Interviewer: The target is an ACT domain-containing protein from Pseudonocardia.

Its sequence is: MTVTLTRPAVAPRPVARDLVAQRRVTAYVGGGLDGALRVVAMLRGRMYRVHDLSVDVRDGVVESPVSATVSLTAAEADLLVERLRRMPVVVSADHG

The starting antibody Fv, with heavy (HC) and light (LC) chains each numbered sequentially, is: VH: EVTLKESGPALVKPTQTLTLTCTFSGFSLIDDDISAGWIRQPPGKALEWLANIFWNDFKSYNPSLKNRLTISKDTSKNQVVLTMTNMDPVDTATYYCARLTLTIFKVWGQGTMVTVSS VL: DIQMTQSPSSLSASVGDRVTITCLASEDIDDDLAWYQQKPGKAPKLLIYAGKFLESGVPSRFSGSGSGTDYTLTISSLQPEDFATYYCQQNYELHATFGGGTKVEIK

Modelled complex:
Amino acid sequence: MTVTLTRPAVAPRPVARDLVAQRRVTAYVGGGLDGALRVVAMLRGRMYRVHDLSVDVRDGVVESPVSATVSLTAAEADLLVERLRRMPVVVSADHG
Amino acid sequence: EVTLKESGPALVKPTQTLTLTCTFSGFSLIDDDISAGWIRQPPGKALEWLANIFWNDFKSYNPSLKNRLTISKDTSKNQVVLTMTNMDPVDTATYYCARLTLTIFKVWGQGTMVTVSS
Amino acid sequence: DIQMTQSPSSLSASVGDRVTITCLASEDIDDDLAWYQQKPGKAPKLLIYAGKFLESGVPSRFSGSGSGTDYTLTISSLQPEDFATYYCQQNYELHATFGGGTKVEIK
């Protein structure tokens, strides 16, 4: 029996700007573990609710990714990315 | 929509302990793990922060009142509770609870007036 | 402990006027500043967070600016419903601190 799904009748509801959702951000830090620790300390000091944290300290590499999944509204995620980009140890940061 | 409502005695005698309860509607403290705080306002005066309890149960208190304040969550009742010991007439105020988003008081209860008098 | 000094403590202005309220922090708070409006007999309402971001549903005549220790709330064209007391609050520390408030009277 073959079932064909032909019902895109309900468009995905866009995530409301004020809706708190789990949103991912990634910062690439210099200074290896020391840079990563500074990002983690900032997340804790501002009481961000982090659900998942991934740190990949790469020996002999310029940048190490720090990724976090955080309970945020869209505006709060924008603010977090802005804050990360302002940190001296952060080379780059973005959503995702 | 999330709403908050304060409850507790309207009148307290000096030296007594005040217990205030903030009840949340529109979500569950167990399921959502929210942060909340208490702020008071004496009649005609400025807002004064009292205490916060965060989603991870970390607590912070106004340093000048730290020895008199206790904040806790009762997740089974969707409540945040403030206890303030040794009440004095200068503690007469409207007491507000508020939901914290991060460290910002985003949603406020309507407040409850507490009078401390003999 | 971070102290917040708010000025002026009160002001009177006419409908349509541009109103500016300032808040000075005793140390750098890295834009961790919120503004609240409180109408008589009502709870405070959040207007602005992180120094400059407008809370949803707040009229665009409200704006926030500043950095470091110096922050400003501006009402670009004062309306009759803007009669209220305005408070700043630092949220840089987990020990929140409010300013003393600015009472705005429409005249």

All structures and binding outcomes here are computational estimates, not measurements.

What happens with HC F54H, in CDR-H2?

Designer: Predicted binding is about the same. Histidine rests against target M47 as phenylalanine does, and HC F58 also comes to touch that methionine. Either flat ring seems to serve, and the working design, the best so far, keeps phenylalanine.

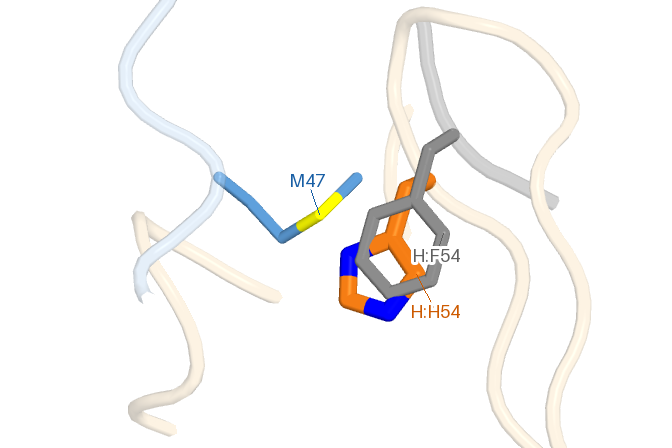
HC F54H beside target M47, with the old side chain gray, the new one orange and target residues blue. Each close-up shows one of several predicted models, with close polar atoms joined by dashes; the discussion ignores those that don't recur across predictions.

Interviewer: How about LC D32Q, in CDR-L1?

Designer: This candidate is predicted to bind more weakly. The aspartate forms salt bridges with target R46 and R83, both on helices. Neutral glutamine cannot pair charges that way, which probably explains the loss, though its own placement is uncertain. Aspartate stays.

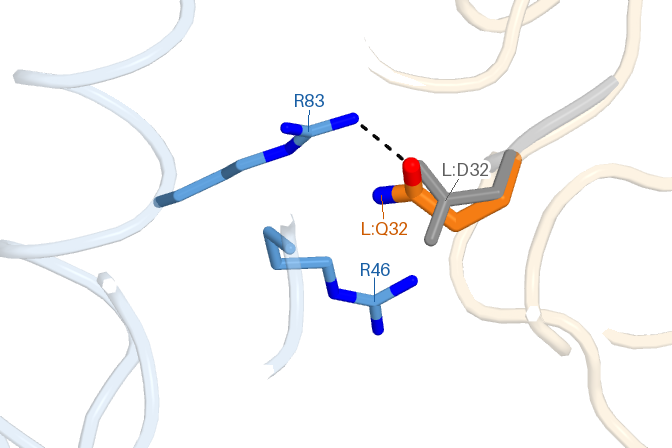
LC D32Q with target R46 and R83, the old binder overlaid on the new pose.

Interviewer: What does LC F53Y do in CDR-L2?

Designer: It is predicted to strengthen binding. The ring still lies against target L79, while the added hydroxyl hydrogen-bonds to target E82. Tyrosine appears to suit a helical surface where hydrophobic and charged side chains sit together. It joins the working design.

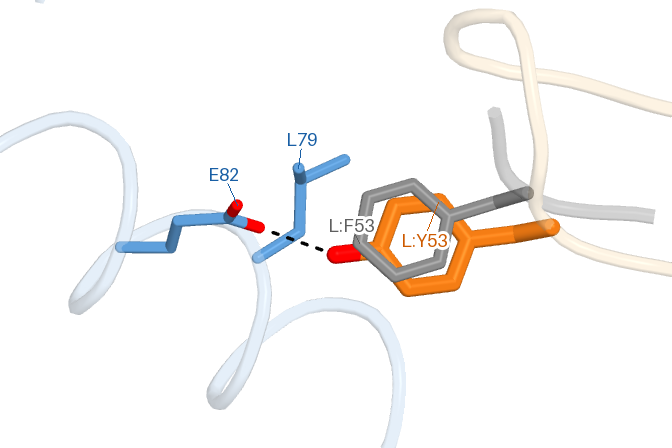
LC F53Y with target L79 and E82.

Interviewer: And HC T101N, in CDR-H3?

Designer: The prediction hardly moves. Both small polar side chains only graze target E76, so asparagine seems to offer nothing new. Elsewhere, HC D33 stops packing against target R49. Threonine is retained.

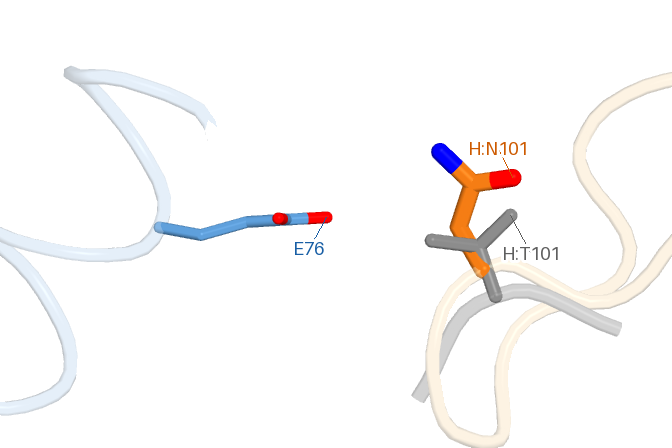
HC T101N with target E76.

Interviewer: How does HC W55D, in CDR-H2, fare?

Designer: It comes out far behind in the prediction. Tryptophan hydrogen-bonds to the backbone of target M47 and lies against target R49, whereas aspartate makes no lasting contact. HC D33 also loses its packing and salt bridge with that arginine, and a new bridge from HC K106 to target E76 does not compensate. This target loop probably needs a broad ring against it, so tryptophan stays.

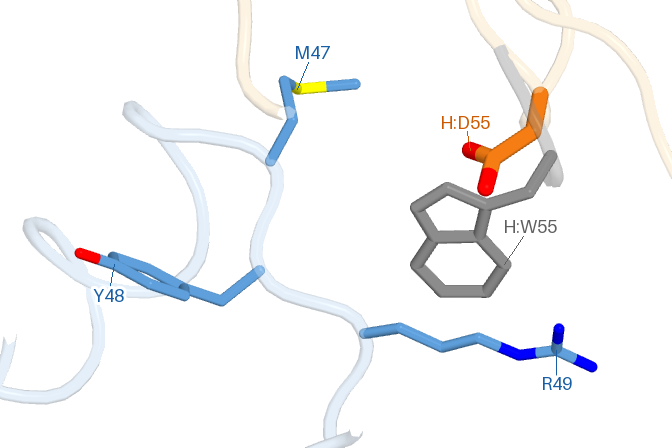
HC W55D with target M47, Y48 and R49.

Interviewer: What about HC T101R?

Designer: That candidate is predicted to bind more tightly. Where threonine only brushes target E76, arginine forms a salt bridge with it, touches target V20 and hydrogen-bonds to the backbone of target S71. HC W55 also gains contact with target Y48. Arginine's reach and charge apparently outweigh the losses: HC D33 packing against target R49, and the links from LC K52 and LC Y53 to target E82. The replacement is carried forward.

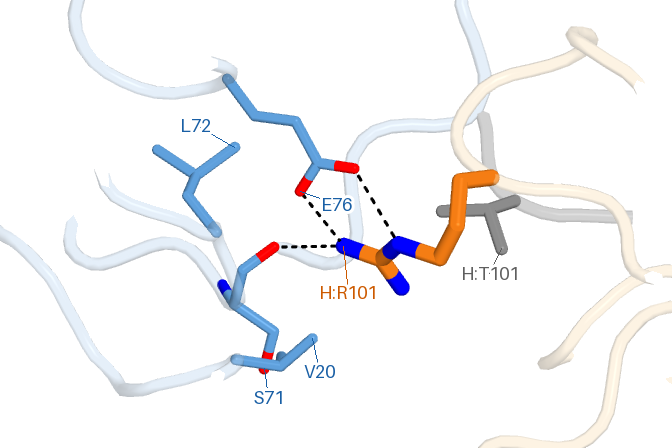
HC T101R with target V20, S71, L72 and E76.

Interviewer: What comes of HC T103F, also in CDR-H3?

Designer: It finishes about level in the prediction. Phenylalanine keeps threonine's contact with target M47 and adds target R46, but LC Y53 loses touch with target L79, and LC L94 with target M47. The gains and losses may cancel. The working design is unchanged.

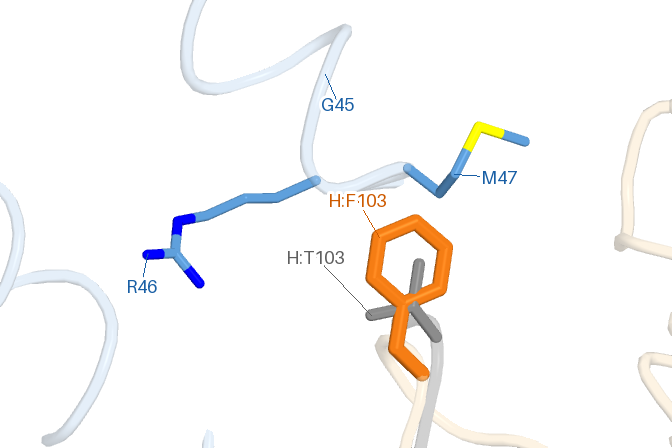
HC T103F with target G45, R46 and M47.

Interviewer: And LC N91D together with LC E93S, in CDR-L3?

Designer: The pair comes out ahead in the prediction, and both enter the working design. Neither position holds a stable contact with the target, before or after. Elsewhere, LC D31 gains packing against target R86, while HC L102 loses it with target E76. These shifts do not clearly explain the gain, and neither replacement can be credited alone.

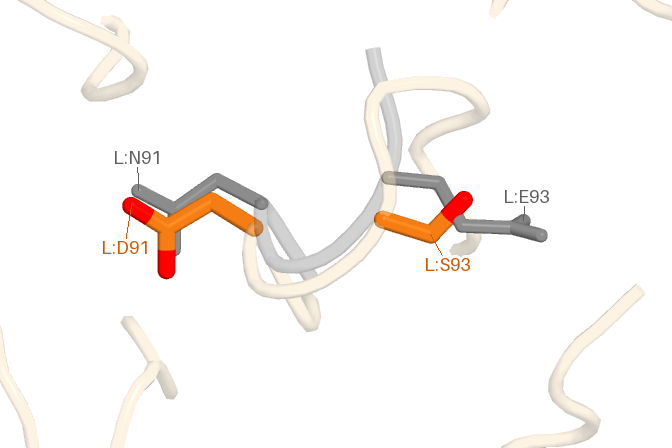
LC N91D and LC E93S, with no target residue near enough to draw.

Interviewer: What does HC R101K do?

Designer: It is predicted to weaken binding. In the current working design, arginine both lies against target E76 and forms a salt bridge with it. Lysine keeps only the bridge, suggesting that arginine's broad guanidinium group supplies a fit beyond charge alone. Arginine stays.

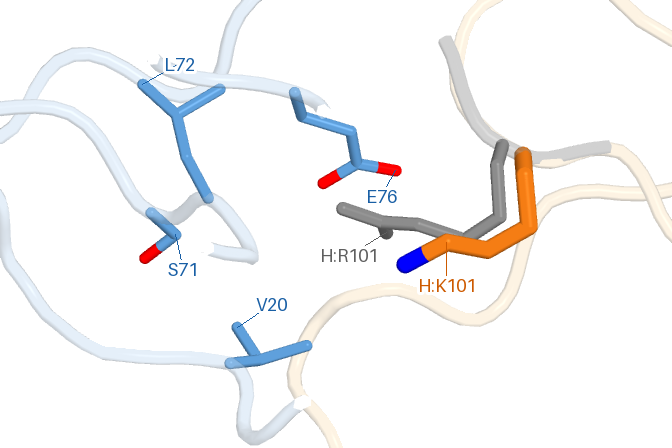
HC R101K with target V20, S71, L72 and E76.

Interviewer: How about LC L94V, in CDR-L3?

Designer: Predicted binding is essentially unchanged. Leucine touches target M47 and the shorter valine loses that contact, so it seems to contribute little, perhaps because HC residues also cover the methionine. Leucine is kept.

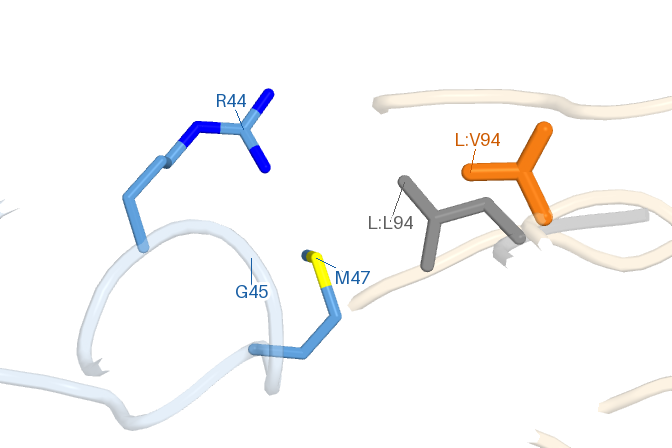
LC L94V with target R44, G45 and M47.

Interviewer: What happens when HC D31L, in CDR-H1, is combined with HC F54Y?

Designer: The candidate roughly ties with the working design in the prediction. Leucine gives up the aspartate's faint contact with target V20, and tyrosine sits against target M47 as phenylalanine does. Neither is adopted.

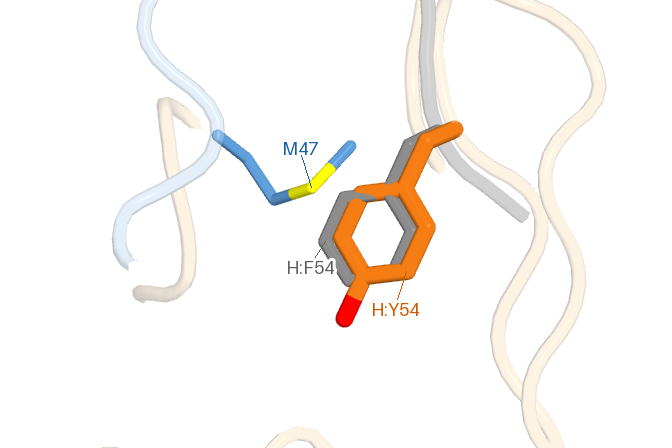
HC F54Y with target M47.

Interviewer: And HC F54H with HC R101H?

Designer: This candidate is predicted to bind much more weakly. HC H54 preserves the contact with target M47. HC H101 touches and hydrogen-bonds to target E76, but the salt bridge is gone. Packing of HC T103 against target M47 and LC D31 against target R86 also disappears, although LC S56 gains a hydrogen bond to target D18.

Since HC F54H alone makes little difference in an earlier background, the likelier cause is trading arginine for a shorter, mostly neutral histidine. Both replacements are left out.

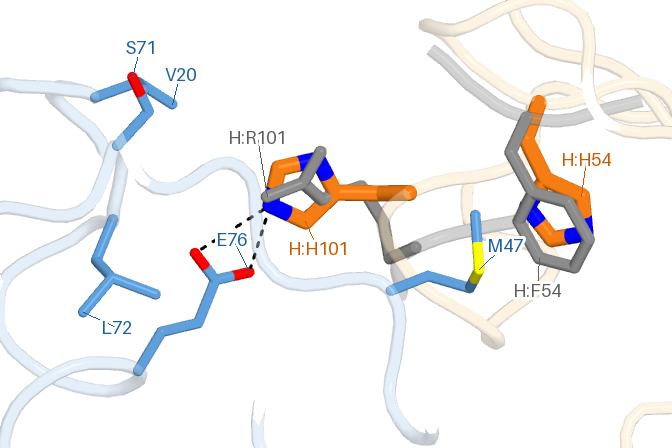
HC R101H and HC F54H with target V20, M47, S71, L72 and E76.

Interviewer: What about HC N56G, in CDR-H2, with HC T103R?

Designer: Together they come out behind in the prediction. Glycine loses the asparagine's slight contact with target M47. Arginine lies against target R46 and M47, as threonine now does, and adds a hydrogen bond to the backbone of target G45, but it brings positive charge close to target R46. HC L102 regains target E76, while LC D31 loses packing with target R86, and LC L94 with target M47.

Repulsion is a plausible cause, though glycine's flexibility could also matter. The working design takes neither.

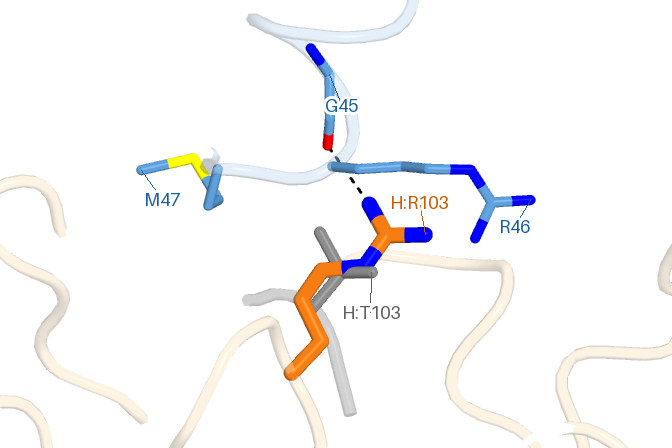
HC T103R with target G45, R46 and M47.

Interviewer: How does HC D31A fare?

Designer: There is no appreciable change in predicted binding. Aspartate only skims target V20 and alanine makes no consistent contact, so this acid appears dispensable. With nothing gained, aspartate stays.

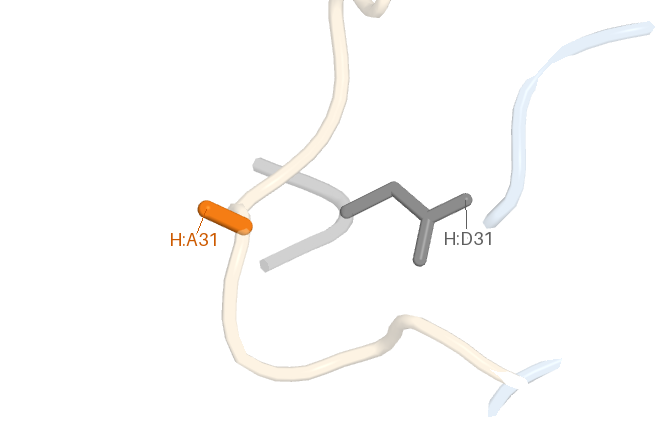
HC D31A, with the old binder overlaid on the new pose and no target residue near enough to draw.

Interviewer: And HC W55Y?

Designer: It is predicted to bind about as tightly. Tyrosine lies against target Y48 and R49, as tryptophan does, and also against target M47. The backbone hydrogen bond moves from target M47 to target Y48. An aromatic ring bearing a hydrogen-bonding group seems to be the shared feature. Tryptophan remains.

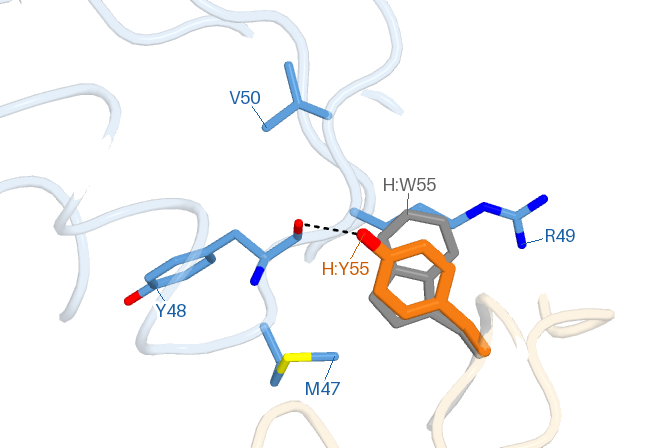
HC W55Y with target M47, Y48, R49 and V50.

Interviewer: Which candidate is best overall?

Designer: The one carrying HC T101R, LC F53Y, LC N91D and LC E93S. It comes out far ahead of the start in the prediction, with a confidently modelled interface.

Its sequence is: VH: EVTLKESGPALVKPTQTLTLTCTFSGFSLIDDDISAGWIRQPPGKALEWLANIFWNDFKSYNPSLKNRLTISKDTSKNQVVLTMTNMDPVDTATYYCARLRLTIFKVWGQGTMVTVSS VL: DIQMTQSPSSLSASVGDRVTITCLASEDIDDDLAWYQQKPGKAPKLLIYAGKYLESGVPSRFSGSGSGTDYTLTISSLQPEDFATYYCQQDYSLHATFGGGTKVEIK

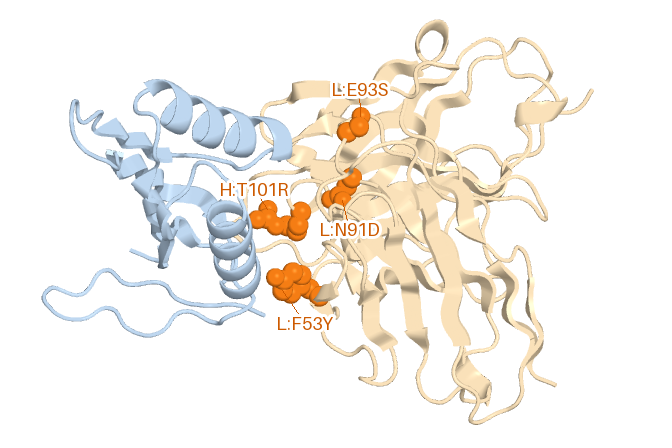
The whole final complex, with the target pale blue, the binder pale orange and side chains that differ from the start as orange spheres.

Interviewer: What does this target want from a binder?

Designer: The predictions favor acids facing its arginines. LC D30, D31 and D32 meet the helical cluster of target R46, R83 and R86, and HC D32 pairs with target R49, although only LC D32 is probed by a replacement. Opposite target E76, they favor arginine at HC 101, apparently for both charge and packing.

Along the target loop from M47 to R49, they favor a hydrogen-bonding aromatic at HC 55, either tryptophan or tyrosine, while HC 54 accepts several rings. Against target L79, tyrosine is preferred to phenylalanine at LC 53, though its hydrogen bond to target E82 does not persist in the final model. LC D91 and S93 are favored as a pair, for unclear reasons, and HC 31 and LC 94 tolerate the replacements tried.

The predictions argue against neutralizing LC D32, putting a small acid at HC 55, or exchanging HC R101 for lysine or, probably, histidine. Less certainly, they discourage positive charge at HC 103, beside target R46.